The target is the N-acyl amino acid synthase FeeM catalytic core domain-containing protein from Nitrosomonas sp.

Target sequence: MYTINHNKTIEIVNFLLERYCSLGYPVDIKETTKVLSLSKDDVLISGVCIDNATDGRIFPYTVMDNFLEELMCGESCCSVGRFVGNSKMTLKDIVFFWSYIHQFMLSEGITRLLSTATERHARHYSNLLNWEIYSAPIYIPEYRVRARLLKYDLKQF

Starting minibinder sequence: MEDKVTKKQVKVVMYLLQLQKKYGISNKKFEEARDKVFSTPDEKLDKLAKKIKKKFKKLHEESLQ

Here is the predicted structure of the unmutated complex.
Amino acid sequence: MYTINHNKTIEIVNFLLERYCSLGYPVDIKETTKVLSLSKDDVLISGVCIDNATDGRIFPYTVMDNFLEELMCGESCCSVGRFVGNSKMTLKDIVFFWSYIHQFMLSEGITRLLSTATERHARHYSNLLNWEIYSAPIYIPEYRVRARLLKYDLKQF
Amino acid sequence: MEDKVTKKQVKVVMYLLQLQKKYGISNKKFEEARDKVFSTPDEKLDKLAKKIKKKFKKLHEESLQ
Repeated sequence: MYTINHNKTIEIVNFLLERYCSLGYPVDIKETTKVLSLSKDDVLISGVCIDNATDGRIFPYTVMDNFLEELMCGESCCSVGRFVGNSKMTLKDIVFFWSYIHQFMLSEGITRLLSTATERHARHYSNLLNWEIYSAPIYIPEYRVRARLLKYDLKQF
Repeated sequence: MEDKVTKKQVKVVMYLLQLQKKYGISNKKFEEARDKVFSTPDEKLDKLAKKIKKKFKKLHEESLQ
């Protein structure tokens, strides 16, 4: 049974930070950051951070800023980051969580989602979840990694 | 083991998300369709996807009044 939690409990925050620390620098979780977590059979298996552009900067680095002006123009934007899962997370689990995130963002009036990911993760999100890879790889000095900017359009017709 | 889904089932659900965007389908209707896809064997998925698309398109047309 799946349970999605919107509360920023100590357990959920530690789950996200510990997994991101293994990949590089920890990413700051602001008070305005929405944190969603997925539990399966009462076991925490995944989490995601969502930052709304109306609450300030959506990425803690500036190298993407030139792209952000054009991508945010006329849009209501959130970043989706720290989308991590444990090694037991299945395709069904991923689809369930992503479907929920998609629907939640639509209900919030968001028209465009933005994210950055390394090449491997960017291709995974593109192939599995239909995100568009928007940029070439760009070096992020703060994390000492190359990442690609991804976008996902939520507009309804 | 019983909660396993196939790659084809996943691709159909991703297609349904695109249809949800295109036709403005409610979350409830999407979730019902998703659950149906996950309970449908791969050899029947093409027919099911066509049926769902037709239903979503009809719901969209009704909403344009």

However plausible they seem, the structures and binding effects described here are computed predictions, not measurements.

Does leucine in place of Glu31 render the binder less effective at binding the target?

Prediction: Yes, less effective. Glu31, on the binder's second helix, only grazes the target's Gln103, yet with leucine the binder cannot be placed reliably. So faint a contact explains little, though the site may prefer a polar side chain. The starting design remains the running best.

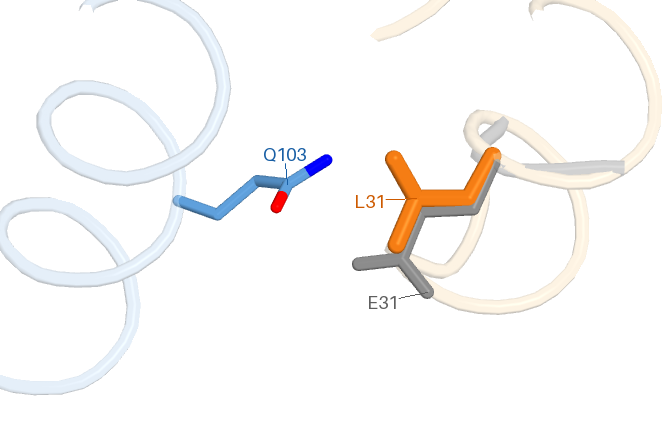
Leucine in place of Glu31, overlaid on the earlier pose near target Gln103, with the old side chain gray, the new one orange and target residues blue. Throughout, dashed lines are the polar contacts of just the one model drawn; the text follows the consensus of the predictions, so the two can differ.

A short answer, if you would be so kind: what is the expected effect on binding of asparagine in place of the binder's Glu31?

Prediction: Expected to have essentially no effect. Asparagine brushes target Gln103 as glutamate does, and binder Lys21 gains a contact with target Leu154. One polar residue seems able to stand in for another here, but the mutation is not kept.

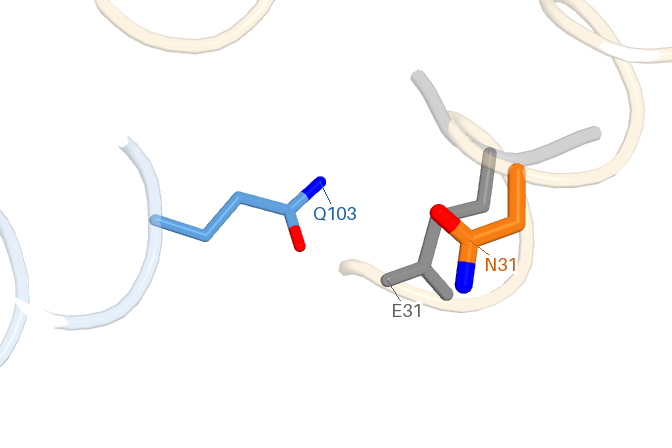
Asparagine in place of Glu31, shown with target Gln103.

With aspartate in place of Asn27, would the binder hold onto the target more firmly?

Prediction: No, about as firmly as before. Asn27, on the second helix, rests against target Gln103, which aspartate hardly reaches. Binder Gln20 picks up a contact with that same glutamine, perhaps offsetting the loss. The running best is unchanged.

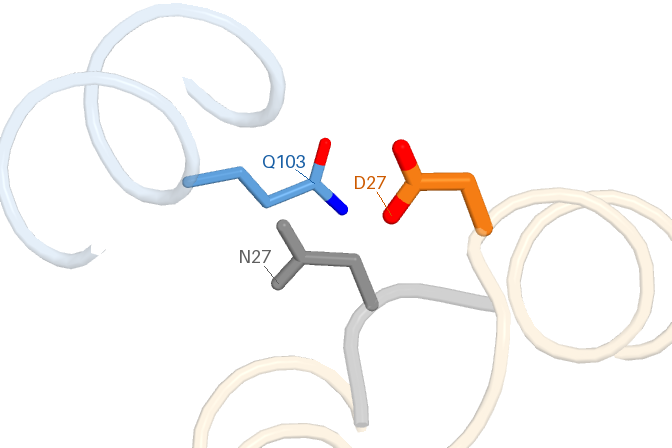
Aspartate in place of Asn27, shown with target Gln103.

Real talk, is histidine in place of the binder's Met14 bad news for binding?

Prediction: Yes, modelled binding suffers. From the first helix, Met14 nestles among the target's Val95, Trp98 and Leu129, whereas the histidine variant finds no dependable pose. A flexible, nonpolar chain probably fits this greasy patch better than a rigid, polar ring, and methionine stays.

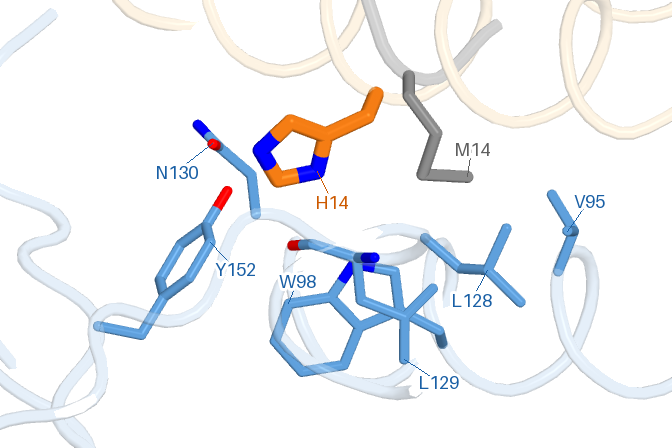
Histidine in place of Met14, with target residues including Val95, Trp98 and Leu129.

Does aspartate in place of Phe38 make the binder less effective at engaging the target?

Prediction: Yes, less effective. Phe38, on the second helix, lies against the target's Lys92 and Val95, and with aspartate the binder's placement becomes uncertain. A negative charge could in principle pair with the lysine, but covering its carbon chain and the nearby valine appears to matter more. Phenylalanine is retained.

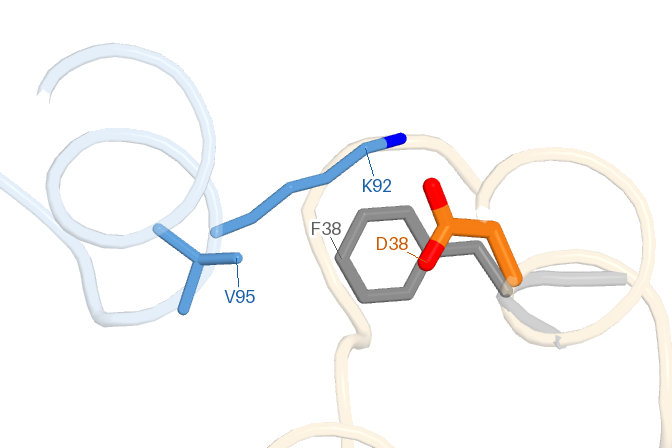
Aspartate in place of Phe38, overlaid on the earlier pose with target Lys92 and Val95.

Briefly, please: what is the expected effect on binding of glutamate in place of the binder's Asp3?

Prediction: Expected to leave binding about the same. Asp3, in the loop before the first helix, scarcely meets target Lys92. The longer glutamate forms a salt bridge with it, and binder Lys21 gains contact with target Leu154. Charge pairs often add little when water competes for them, which may be the case here. The variant is set aside.

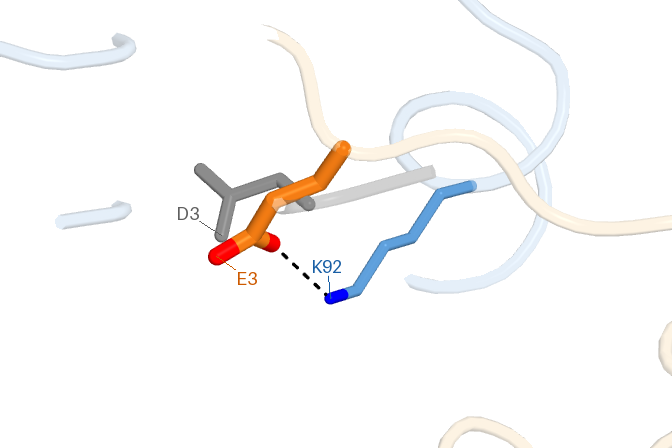
Glutamate in place of Asp3, shown with target Lys92.

Given leucine in place of Val10 and glutamine in place of Lys21, would the binder grip the target more firmly?

Prediction: No, less firmly. Both positions lie on the first helix, where Val10 touches the target's Val95 and Leu128, and Lys21 hydrogen-bonds to the backbone of target Asp153. The variant has no trustworthy pose. Leucine may crowd a snug site, but neither mutation can be blamed individually, and both are dropped.

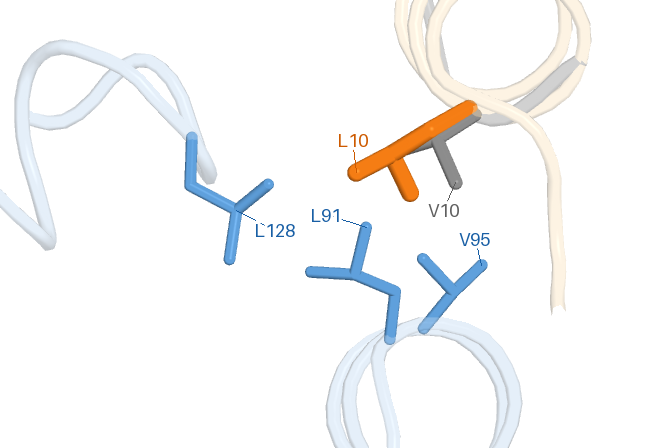
Leucine in place of Val10, overlaid on the earlier pose with target Leu91, Val95 and Leu128.

Real talk, is aspartate in place of the binder's Lys4 bad news for binding?

Prediction: No, very good news: predicted binding rises sharply. Lys4, in the opening loop, has no lasting partner on the target. Aspartate settles against the target's Thr90 and Leu91 and hydrogen-bonds to the backbone of Leu91 and Lys92. These residues begin a helix, where free backbone NH groups and a partial positive charge suit a carboxylate, so aspartate probably acts as a helix cap. This variant becomes the running best.

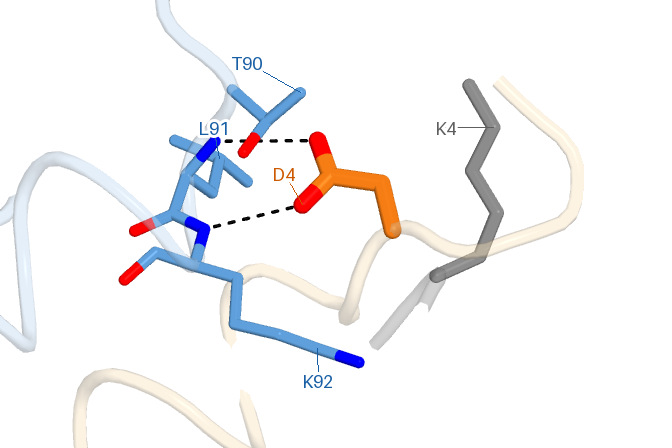
Aspartate in place of Lys4, shown with target Thr90, Leu91 and Lys92.

Does serine in place of Gln18 render the binder less effective at binding the target?

Prediction: Yes, less effective. In the running best, Gln18 reaches from the first helix to form a hydrogen bond with target Tyr152. Serine is also polar but makes no consistent contact, presumably because it is too short to span the gap. Glutamine stays.

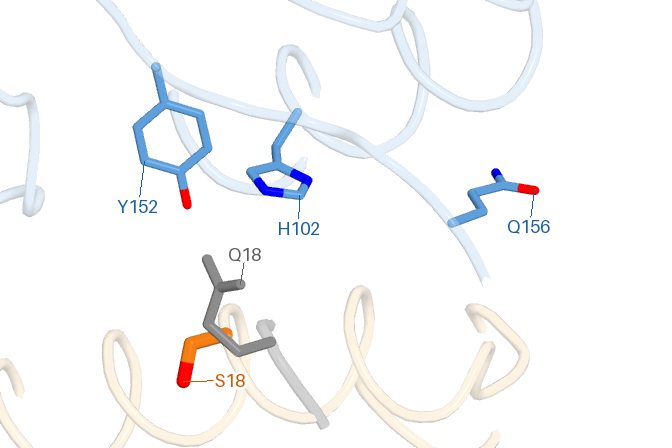
Serine in place of Gln18, shown with target His102, Tyr152 and Gln156.

A short answer, if you would: what is the expected effect on binding of threonine in place of the binder's Leu17?

Prediction: Expected to diminish binding greatly. Leu17, on the first helix, presses against the target's Ser99 and His102, and threonine leaves no well-defined binding arrangement. Its hydroxyl may be costly to shield from water at a site suited to hydrocarbon. The mutation is discarded.

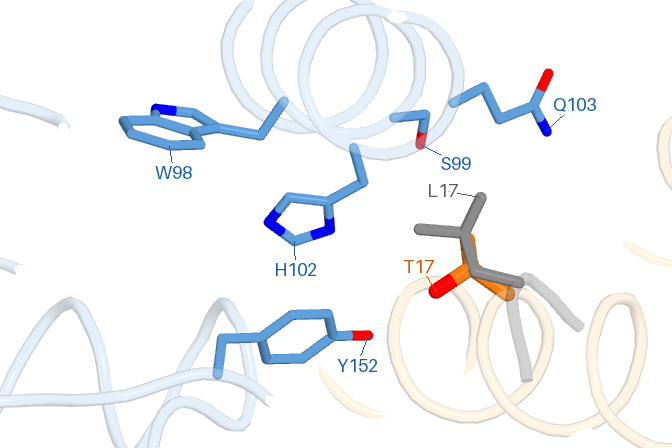
Threonine in place of Leu17, with target residues including Trp98, Ser99 and His102.

With tyrosine in place of Phe30, would the binder hold onto the target more firmly?

Prediction: No, far less firmly. Phe30, on the second helix, sits against target Ser99, which tyrosine only skims. Binder Lys11 also loses its hydrogen bond to the backbone of target Asn127, and binder Asn27 its packing against target Gln103. There may be no room for the added hydroxyl, so that both helices shift. The running best stands.

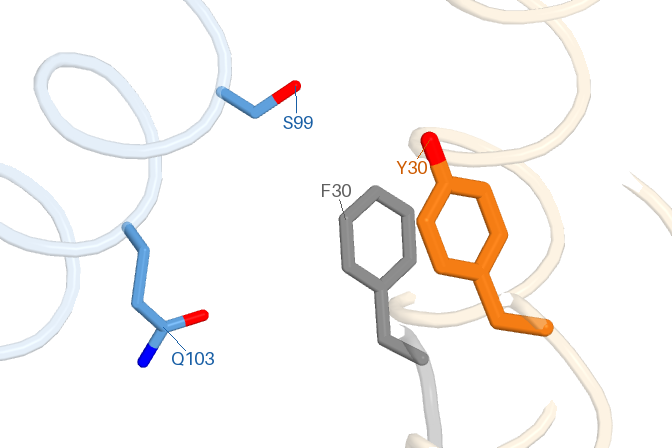
Tyrosine in place of Phe30, shown with target Ser99 and Gln103.

Frankly, is aspartate in place of the binder's Phe30 bad news for binding?

Prediction: Yes, computed binding suffers badly. The ring that covers target Ser99 gives way to a short, charged group, and no convincing pose emerges. Together with the tyrosine result, this suggests that the position needs nonpolar bulk without a polar tip. Phe30 is kept.

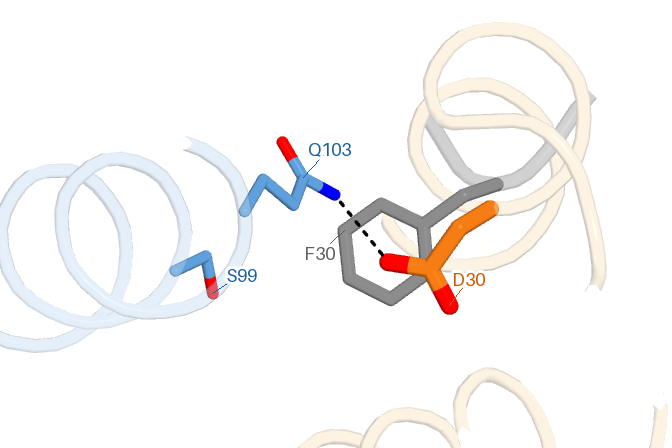
Aspartate in place of Phe30, shown with target Ser99 and Gln103.

Does isoleucine in place of Val5 leave the binder less effective at binding the target?

Prediction: No, more effective. Val5, in the opening loop, contacts the target's Leu91 and Lys92. Isoleucine keeps both and also reaches Val95, so its extra carbon likely fills out this hydrophobic patch.

Elsewhere, binder Lys21, Phe30 and Arg34 gain contacts with target His102, Gln103 and Phe96, respectively. Binder Gln20 loses a hydrogen bond to target Gln103, and Lys21 parts from target Gln156. Ile5 joins Asp4 in the running best.

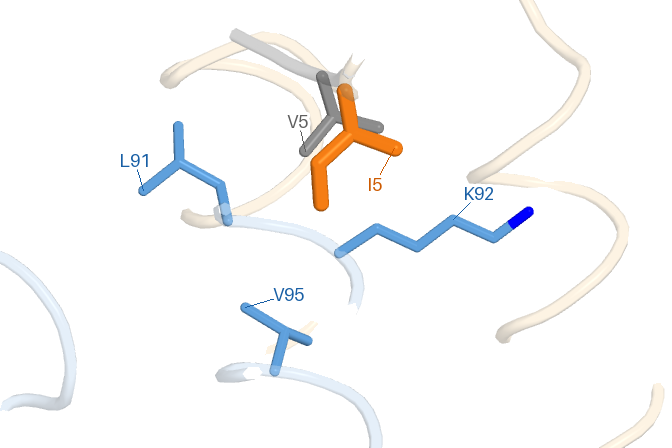
Isoleucine in place of Val5, shown with target Leu91, Lys92 and Val95.

Please: what is the expected effect on binding of leucine in place of the binder's Arg34?

Prediction: Expected to diminish binding severely. From the second helix, Arg34 both leans on target Phe96 and hydrogen-bonds to target Ser99. With leucine, the binder cannot be positioned with any certainty, plausibly because leucine has neither the reach nor the hydrogen-bond donors. Arginine remains.

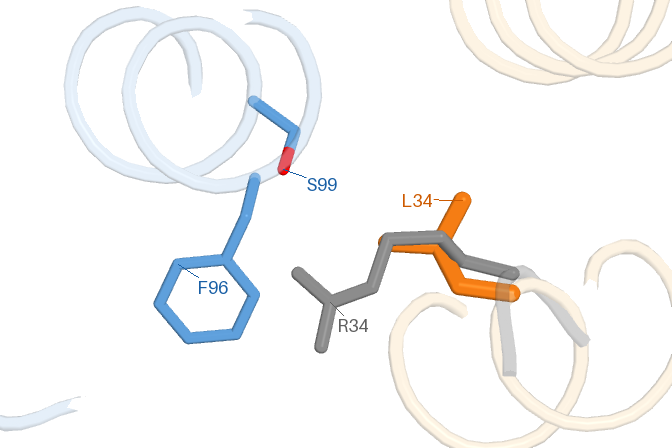
Leucine in place of Arg34, overlaid on the earlier pose with target Phe96 and Ser99.

With alanine in place of Lys21, would the binder hold the target more firmly?

Prediction: Yes, more firmly. Lys21 touches the target's His102 and Leu154 and hydrogen-bonds to the backbone of Asp153. Alanine instead tucks against target Leu106, while binder Gln20 gains packing and a hydrogen bond with target Gln103.

The gain comes despite lost hydrogen bonds from binder Gln18 to target Tyr152 and from binder Arg34 to target Ser99, and a lost contact between binder Phe30 and target Gln103. A small, helix-favoring residue may let the first helix seat more comfortably. Ala21 is carried forward.

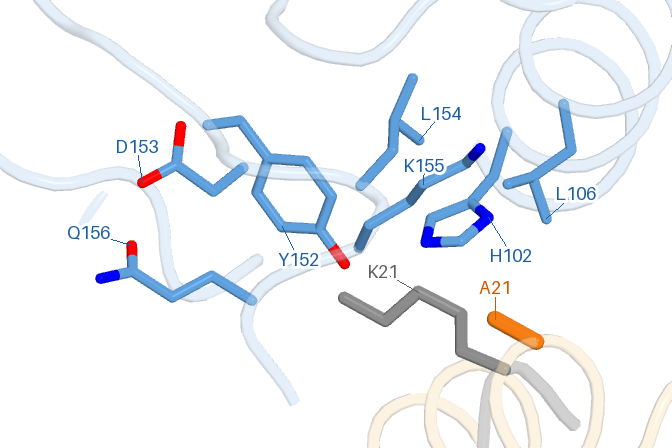
Alanine in place of Lys21, with target residues including His102, Leu106, Asp153 and Leu154.

Real talk, are isoleucine in place of the binder's Lys11 and valine in place of its Leu19 bad news for binding?

Prediction: No, the news is about neutral. On the first helix, Lys11 hydrogen-bonds to the backbone of target Asn127, whereas isoleucine merely grazes Asn127 and Leu128. Leu19 has no regular partner, but valine meets target Phe157.

Binder Lys7, Leu17 and Gln18 gain contacts with target Leu128, Gln103 and Asn130, respectively, while binder Gln20 and Phe30 lose their packing against target Gln103 and Ser99. Gains and losses may cancel, and neither mutation is kept.

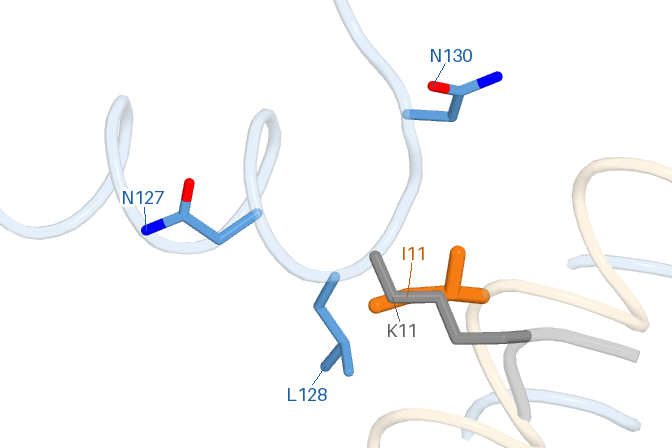
Isoleucine in place of Lys11, shown with target Asn127, Leu128 and Asn130.

Does tryptophan in place of Leu17 render the binder less effective at binding the target?

Prediction: Yes, far less effective. Like leucine, tryptophan contacts the target's Ser99 and His102, but binder Val13 comes away from target Val95, and binder Gln20 from target Gln103. New contacts from binder Asp3 to target Lys92, and from binder Lys7 to target Leu91 and Leu128, do not compensate. The large ring probably wedges the first helix out of position, and the variant is dropped.

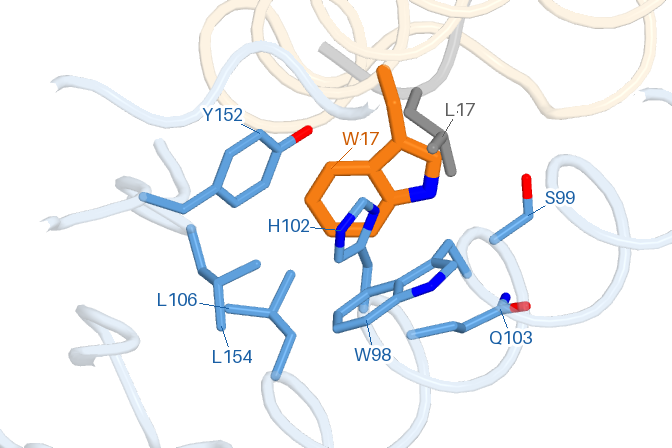
Tryptophan in place of Leu17, with target residues including Ser99, His102 and Gln103.

A short answer, if you would be so kind: what is the expected effect on binding of glycine in place of the binder's Asp4?

Prediction: Expected to diminish binding. Glycine gives up the packing against target Thr90 and Leu91 and the hydrogen bonds to the backbone of Leu91 and Lys92. Binder Asp3 steps in, bonding to target Thr90 and the Lys92 backbone, but binder Gln20, Asn27 and Phe30 lose packing farther along the target helix. This supports a capping role for Asp4, which stays.

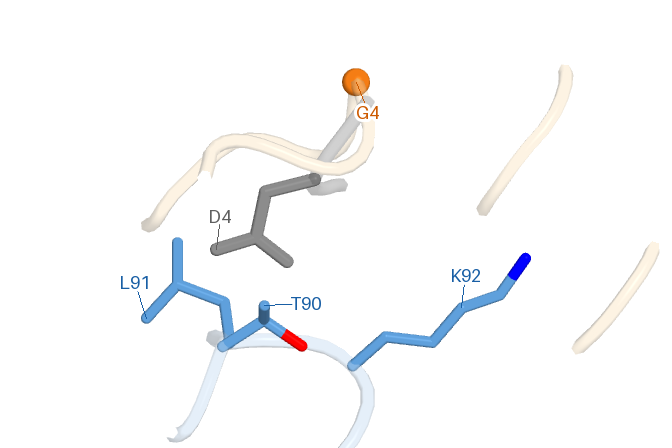
Glycine in place of Asp4, shown with target Thr90, Leu91 and Lys92.

With valine in place of Leu17 and asparagine in place of Glu31, would the binder hold onto the target more firmly?

Prediction: Yes, more firmly. Valine keeps leucine's contact with target His102 but not with Ser99. Asparagine hydrogen-bonds to target Gln103, where Glu31 by now has no stable contact. Binder Gln20 moves from target Gln103 to Leu106, and binder Arg34 regains its hydrogen bond to target Ser99.

Valine resembles threonine in shape, which hints that threonine's trouble is polarity. Asparagine alone is neutral in the starting design, but its surroundings have since changed, so the credit belongs to the pair. Both enter the running best.

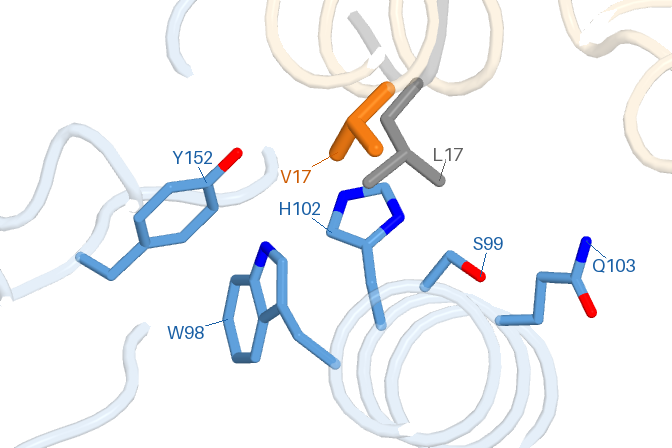
Valine in place of Leu17, with target residues including Ser99, His102 and Gln103.

The best design overall carries Asp4, Ile5, Val17, Ala21 and Asn31. It is predicted to bind far better than the starting design, with a confidently modelled interface.

Final sequence: MEDDITKKQVKVVMYLVQLQAKYGISNKKFNEARDKVFSTPDEKLDKLAKKIKKKFKKLHEESLQ

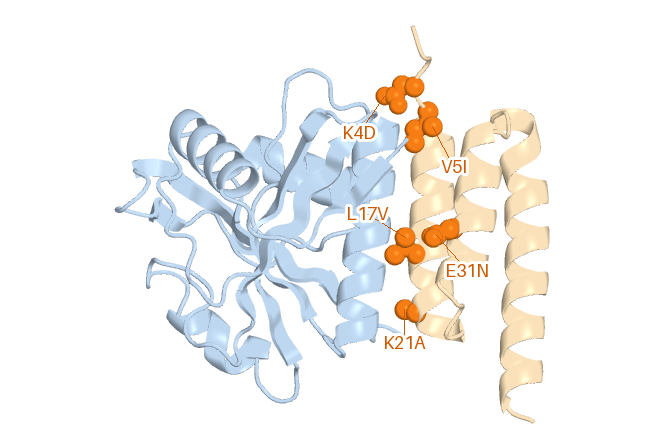
The whole final complex, with the target pale blue, the binder pale orange and the side chains that differ from the start as orange spheres.

The predictions favor a binder that follows the target helix from Leu91 to Leu106. In the binder's opening loop, they favor aspartate at position 4, bonded to the backbone at the start of that helix, and isoleucine at 5, reaching target Val95.

On the binder's first helix, nonpolar Val10, Val13 and Met14 cover the target patch around Val95, Trp98, Leu128 and Leu129. Position 17 suits a modest aliphatic side chain against target His102, position 18 does better with glutamine than serine, and position 21 favors a small alanine beside target Leu106. On the second helix, the predictions favor phenylalanine at 30 and 38, arginine at 34 to span target Phe96 and Ser99, and a polar residue at 31 facing target Gln103.

They argue against histidine at binder position 14, a hydroxyl or a bulky ring at 17, a hydroxyl or a negative charge at 30, aspartate at 38, leucine at 31 or 34, and giving up the aspartate at 4.